# Fitting a nanobody to a bacterial DUF4314 protein

The surface this nanobody covered ran from a helix near the target's N-terminus, across short strands, and into loops rich in acidic side chains. It belonged to a bacterial DUF4314 domain-containing protein.

Target sequence: MNEWERLHQQAKRYQTEYPPGTRIMLLSTGRDPNPVEDQTRGTVKVVDDIGTLHCSFDNGRSLGVVPGEDSFRKLTEEELAEEQESGMTEDQGPVMGM

Starting nanobody: EVQLVESGGGLVQPGGSLRLSCTASGMTSIIARMGWYRQAPGNQRELAATITRDGFTFYADSVKGRFTISRDKNTVYLQMNSLKPEDTAVYYCHLVVLLGGAKLKQYWGQGTQVTVSS

Co-folded model of the target and the binder:
Amino acid sequence: MNEWERLHQQAKRYQTEYPPGTRIMLLSTGRDPNPVEDQTRGTVKVVDDIGTLHCSFDNGRSLGVVPGEDSFRKLTEEELAEEQESGMTEDQGPVMGM
Amino acid sequence: EVQLVESGGGLVQPGGSLRLSCTASGMTSIIARMGWYRQAPGNQRELAATITRDGFTFYADSVKGRFTISRDKNTVYLQMNSLKPEDTAVYYCHLVVLLGGAKLKQYWGQGTQVTVSS
Repeated sequence: MNEWERLHQQAKRYQTEYPPGTRIMLLSTGRDPNPVEDQTRGTVKVVDDIGTLHCSFDNGRSLGVVPGEDSFRKLTEEELAEEQESGMTEDQGPVMGM
Repeated sequence: EVQLVESGGGLVQPGGSLRLSCTASGMTSIIARMGWYRQAPGNQRELAATITRDGFTFYADSVKGRFTISRDKNTVYLQMNSLKPEDTAVYYCHLVVLLGGAKLKQYWGQGTQVTVSS
């Protein structure tokens, strides 16, 4: 298996793990490593054919998140439940998003 | 040594168009993705558009429908139409190459200024 095929296999695993709509928290980016960067929540729009997560963050920022280079995690089951129950983080608008 | 040469920036009125280009050289590895990020004054760098080796494209919502990315070998282009003052930023060419072990390495251009103002 050549390296390009390995990359695509890895990308398919990420596509399965991070389907569109997956909620994540960005912890830092490799492009601008700020150790106190705001922990911004976002939504995976799509994982491309080389394994980059194209995300829309709640602050309006669009970023490609690269596993192994950028620090991020999925929201926990508890965090997801809180979003669904409160509605405060479910609404992308500022009126309800606190 | 990998080098990225950007061109096509400038000053344009709202509603105008610009075409950015970036040529990559010095790679010994496969280009996995090329693209454009942008950074407005006081903001963090964000994605504008990207295209993978096999032609997968992605656009930020803020530019979708107005910008078109394309690639010819080692050169990536960004056709920017219907430009708005909000598009004012330094635009950085972004290159991702495939290394052994399915690892990716990224490189950045020096940036080219795009200013949209009446």

Every structure here was modelled, and every verdict on binding was a prediction drawn from that model, with nothing measured.

At the start, the nanobody's three binding loops (CDR1, CDR2 and CDR3) gathered around target W4 on the helix. CDR2 also covered much of the target's K45 to I50 stretch, while the framework met target R61 and S62. A script chose the substitutions, and each mutant was built on the running best and compared with it. Numbering is sequential along each chain and follows no antibody scheme.

## CDR1 and CDR2 around target W4 and D49

The first mutant, R53M, replaced a CDR2 arginine that rested against target W4. Predicted binding was weaker than for the starting design. The mutant could not be placed reliably on the target, so its contacts were unknown. Arginine can lay its flat, charged end over a tryptophan ring, and methionine may have been a poor substitute for that pairing.

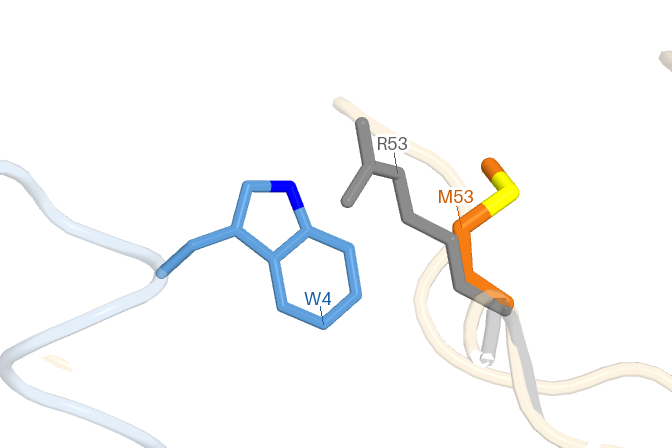
R53M beside target W4, with the old side chain in gray, the new one in orange and the target in blue. Here and below, any dashes link polar atoms that lie close in one sampled model; some don't hold up in repeat predictions, and the text doesn't count them.

I31L changed a CDR1 isoleucine that had no lasting contact with the target. This mutant outperformed the starting design in silico and became the running best, so I31L was carried forward. The leucine made no lasting contact either, but binder A32 now touched target I50, and framework Y37 met target L63 and hydrogen-bonded to the backbone of target G64. The benefit was probably indirect, perhaps from a shift in how the loop sat.

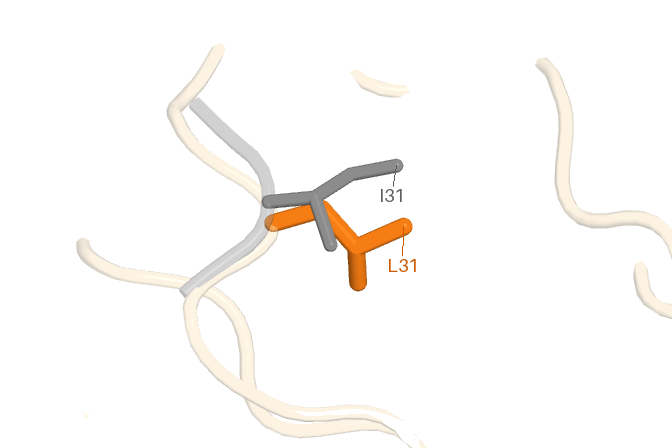
I31L in CDR1, with no target residue near enough to draw.

T52L swapped out a CDR2 threonine that nestled against target D48, D49 and I50 and hydrogen-bonded to D49. The substitution was predicted to be severely damaging. Leucine still touched D48 and I50 but lost D49 altogether. The salt bridge from binder R33 to target D48 also went, as did the packing of binder L47 against target S62 and binder F56 against target V46. A larger side chain with no hydroxyl probably fitted this acidic turn badly and displaced its neighbours.

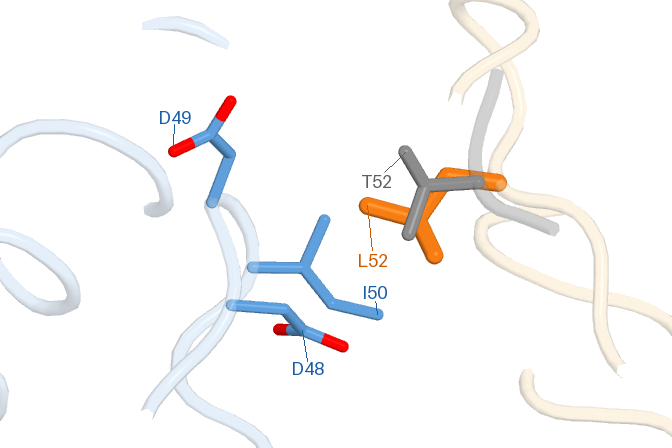
T52L with target D48, D49 and I50.

D54L removed a CDR2 aspartate that leaned on target W4, hydrogen-bonded to target H8 and sat near the like charge of target D49. Predicted binding was far weaker. Leucine lay against H8 and D49, without the hydrogen bond or the W4 contact, and binder Y37 came away from target L63. The aspartate's interactions with the helix were apparently worth more than any relief from charge repulsion.

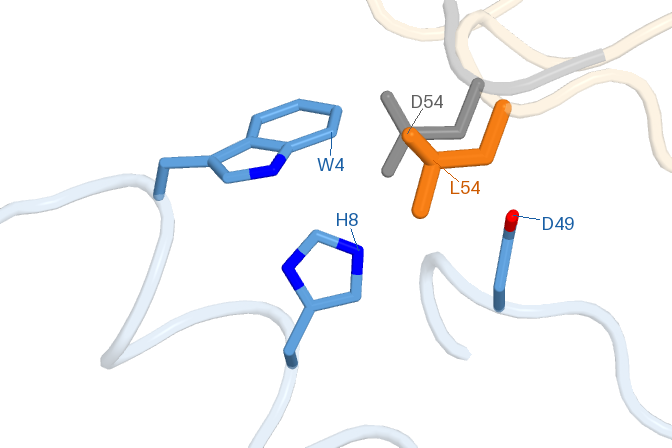
D54L with target W4, H8 and D49.

## The target's helix and neighbouring strands

In CDR3, L98I altered a leucine that spanned target E3, W4 and L7. The mutant underperformed the running best by a wide margin in silico. Isoleucine kept W4 and L7 but no longer reached E3. These isomers are similarly greasy, so shape was the likely cause: isoleucine branches closer to the backbone, which may have spoiled the fit along the helix.

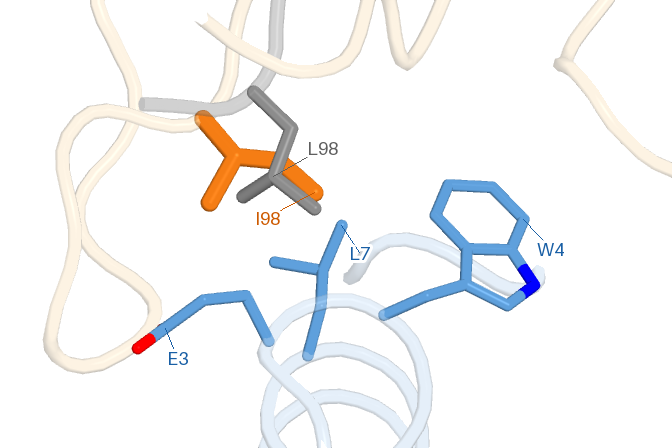
L98I with target E3, W4 and L7.

R53S put a serine in place of the CDR2 arginine that lay against target W4. Predicted binding became much weaker. As with methionine, no dependable arrangement of the complex emerged, leaving no contacts to inspect. Together, the two mutants suggested that both the reach and the charged end of arginine mattered, with serine offering neither.

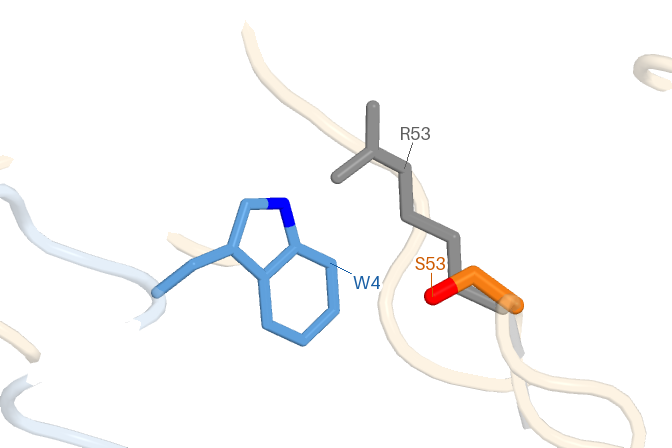
R53S with target W4.

F58P exchanged a CDR2 phenylalanine whose ring covered target K45, V46 and H54 on the strands. It was predicted to be highly damaging, and the model gave no trustworthy placement for the nanobody. Proline removes the aromatic surface, restricts the backbone and lacks an amide hydrogen, so both packing and local structure may have suffered.

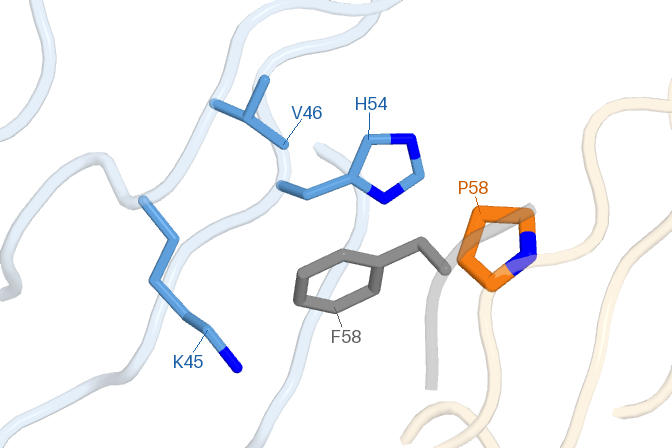
F58P with target K45, V46 and H54.

G101D added an acidic side chain to a CDR3 glycine that made a backbone hydrogen bond with target E3. The substitution was predicted to be tolerated, with no clear gain, and was not kept. The hydrogen bond survived, presumably because it did not depend on the binder's side chain. Packing of binder Y37 against target L63 and binder L104 against target V66 disappeared at little apparent cost.

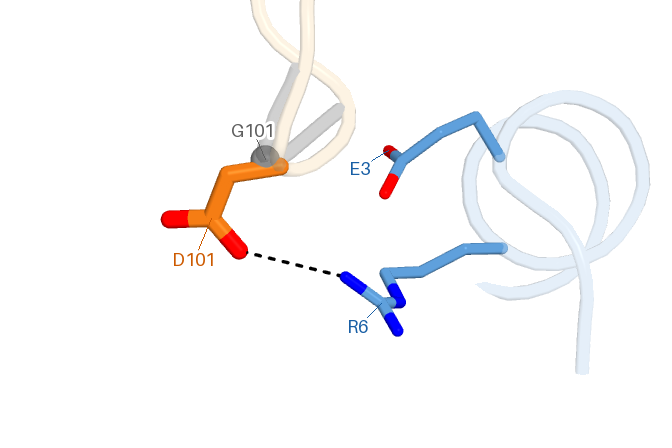
G101D with target E3 and R6.

A32Y placed a tyrosine where a CDR1 alanine touched target W4 and I50. In silico, this mutant underperformed badly. Its position on the target was too uncertain to read contacts from, but crowding was a plausible explanation. A space between tryptophan and isoleucine that suits a methyl group may have had no room for an aromatic ring.

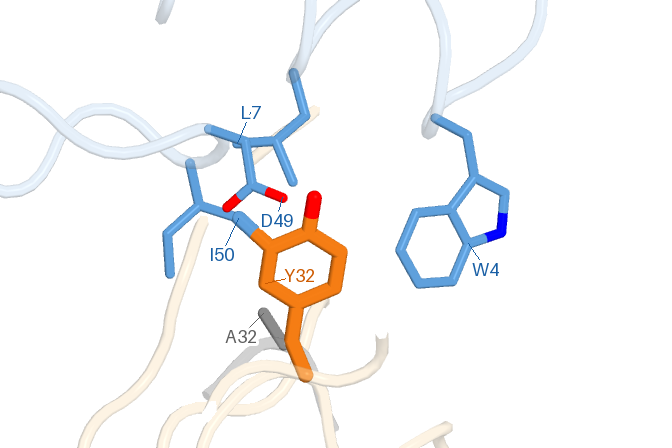
A32Y with target W4, L7, D49 and I50.

## The CDR2 face and the tip of CDR3

T52S trimmed a methyl group from the binder threonine that contacted target D48, D49 and I50. Predicted binding was weaker. Serine preserved the hydrogen bond to D49 but gave up the close packing against that turn. Leucine had retained some packing without the bond, so the site seemed to need both the hydroxyl and the compact bulk of threonine.

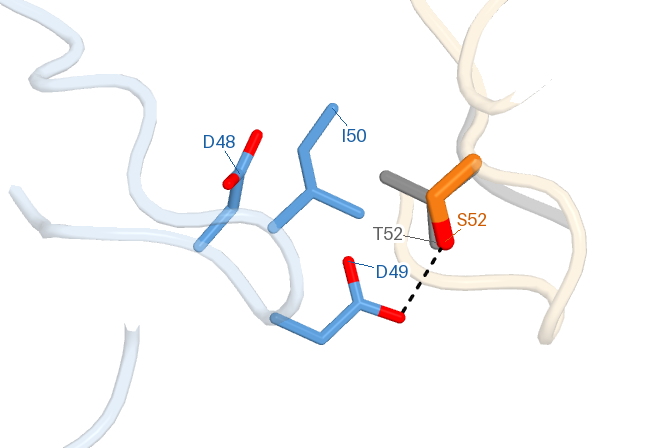
T52S with target D48, D49 and I50.

L99F enlarged a CDR3 leucine that only grazed target E3. Predicted binding was essentially unchanged, and the running best stayed as it was. Phenylalanine likewise just brushed E3, while binder Y37 lost its contact with target L63. This position probably lay too far toward the rim for a bigger side chain to matter.

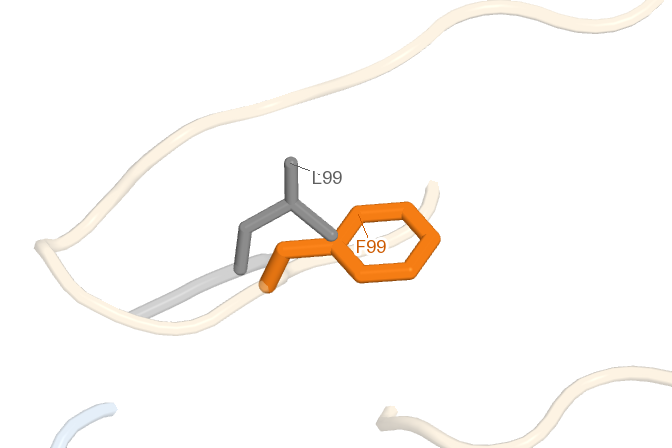
L99F in CDR3, with no target residue close enough to show.

With F58T, a threonine replaced the binder ring lying across target K45, V46 and H54. The substitution was predicted to be damaging. Threonine held on to H54 alone. Because it lacks proline's unusual backbone, this mutant gave cleaner evidence that the breadth of the ring was useful for spanning the strands.

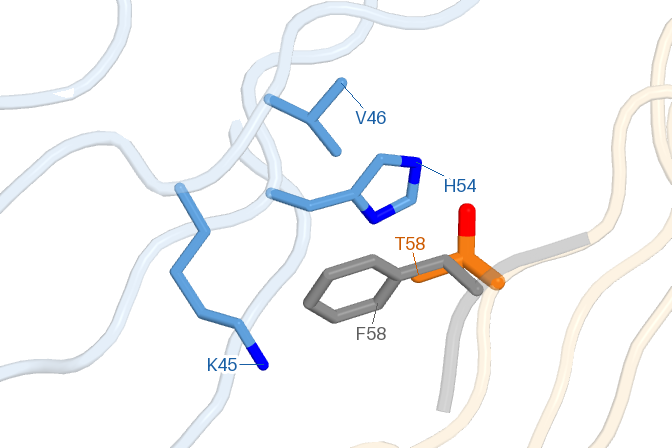
F58T with target K45, V46 and H54.

F56S shrank the other CDR2 phenylalanine, which sat against target V46 and D48. The mutant underperformed the running best in silico. Serine made only glancing contact with target D49. Binder A32 lost its packing with target I50, binder L47 its packing with target S62, and binder T52 its hydrogen bond to target D49, although binder Q106 gained packing against target E69. The ring likely helped seat the surrounding residues as well as covering its own patch.

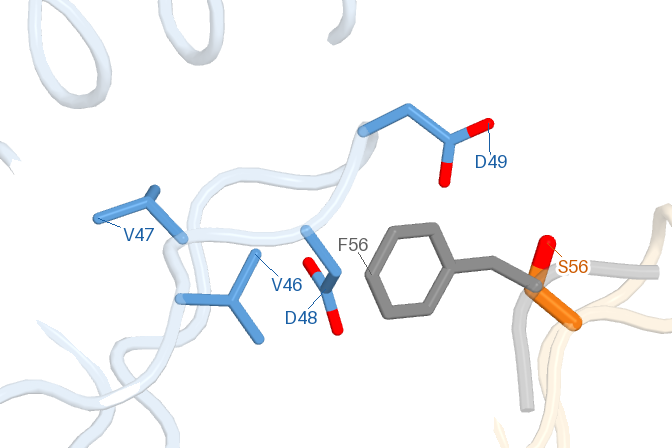
F56S with target V46, V47, D48 and D49.

F56R introduced a positive charge in place of that same ring on target V46 and D48. Predicted binding was far weaker. Despite the nearby acids, arginine formed no salt bridge and scarcely reached target D49. Binder A32 parted from target I50, and binder R33 from target T52. New packing of binder A102 against target L7 and binder Q106 against target E69 did not compensate. The patch appeared to favor a flat, nonpolar partner over an opposite charge.

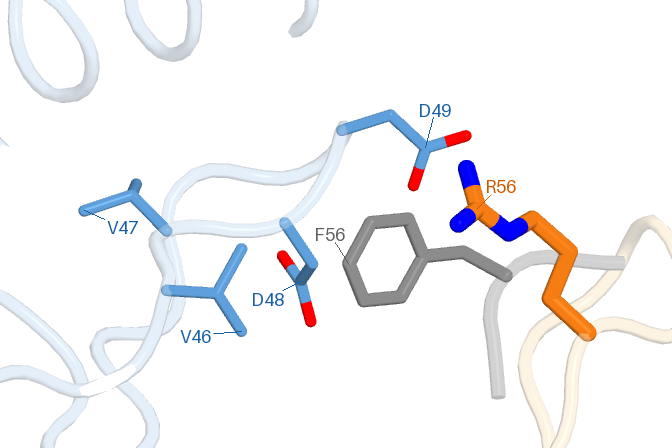
F56R with target V46, V47, D48 and D49.

## Along CDR1 and the flank of CDR2

R33A cut back a CDR1 arginine that formed a salt bridge with target D48, pressed against target I50 and T52, and hydrogen-bonded to that threonine. The substitution was predicted to be advantageous, and it joined I31L in the running best. Alanine only skimmed I50, and binder L47 lost its packing against target S62, but binder Q106 gained packing and a backbone hydrogen bond with target E69. Removing the long side chain may have let CDR3 settle closer. Burying a charge also costs favorable interactions with water, which the salt bridge may not have repaid.

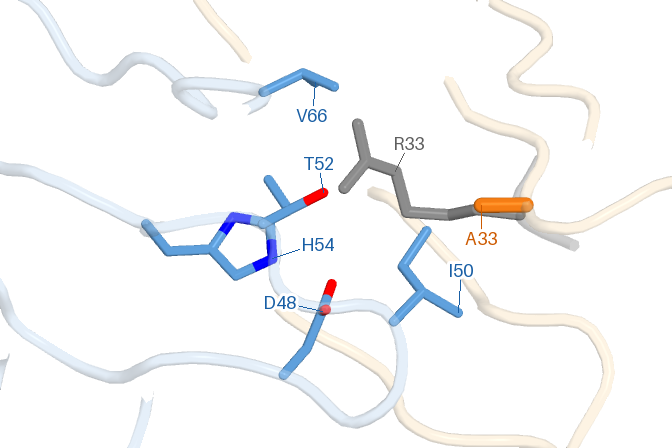
R33A with target D48, I50, T52, H54 and V66.

S29G removed the side chain of a CDR1 serine that had no persistent contact with the target. The mutant performed about as well as the running best in silico and was not retained. Glycine also stayed clear of the target, and although binder L47 regained its packing against target S62, that seemed to make little difference.

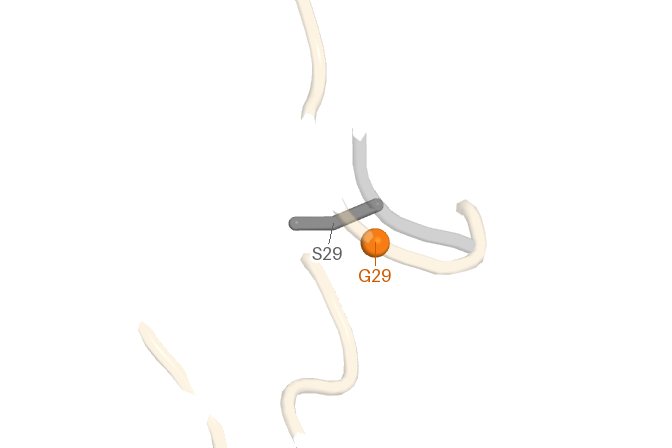
S29G in CDR1, with no target residue near enough to appear.

T57I changed a threonine that lay between binder F56 and F58 but did not consistently touch the target. It was predicted to be tolerated without improving anything, so the threonine stayed. Isoleucine found no stable partner either. Side chains alternate direction along a strand, so this one probably pointed away while its neighbours faced the target.

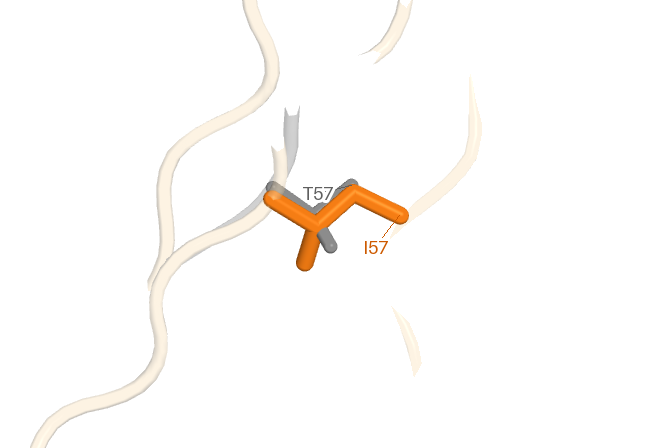
T57I in CDR2, with no target residue close enough to draw.

## The whole interface

The best design overall was I31L/R33A, whose predicted binding was far stronger than that of the starting nanobody and whose interface was modelled with confidence.

Final sequence: EVQLVESGGGLVQPGGSLRLSCTASGMTSILAAMGWYRQAPGNQRELAATITRDGFTFYADSVKGRFTISRDKNTVYLQMNSLKPEDTAVYYCHLVVLLGGAKLKQYWGQGTQVTVSS

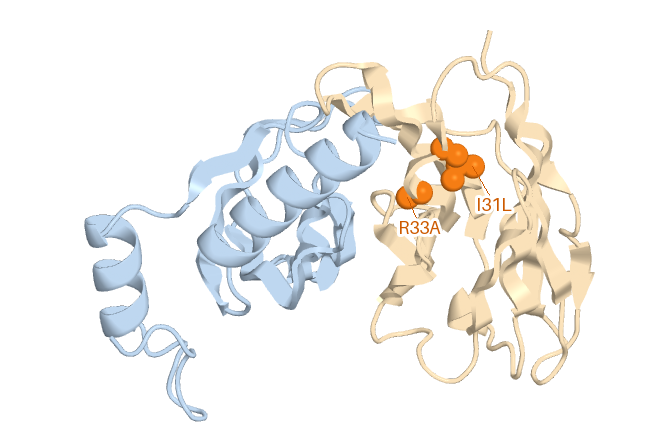
The final complex, with the target in pale blue, the nanobody in pale orange and the I31L/R33A side chains as orange spheres.

On the target's helix, the predictions favored a close fit around W4. That meant a small alanine at binder position 32, arginine at 53, an aspartate at 54 able to hydrogen-bond to target H8, and leucine at 98 reaching from target E3 to L7. On the acidic turn and strands, they favored threonine at binder position 52, for both packing and a hydrogen bond to target D49, and broad aromatic rings at binder positions 56 and 58. In CDR1, leucine was preferred to isoleucine at 31 and alanine to arginine at 33, apparently through effects elsewhere in the interface.

The final model also included salt bridges from binder R45 to target D32 and from binder D61 to target K45, along with contacts from binder Q106 to target V66, E69 and D70. No mutant changed those positions, so their importance remained untested. Binder positions 29, 57, 99 and 101 each accepted the one substitution tried, without predicted benefit.

The predictions argued against adding bulk at binder positions 32 or 52, replacing the CDR2 rings, stripping the charged groups from 53 or 54, or moving the branch point at 98. They also argued against designing for this acidic surface by charge alone, since they favored keeping binder D54 beside target D49 and giving up an arginine that paired with target D48.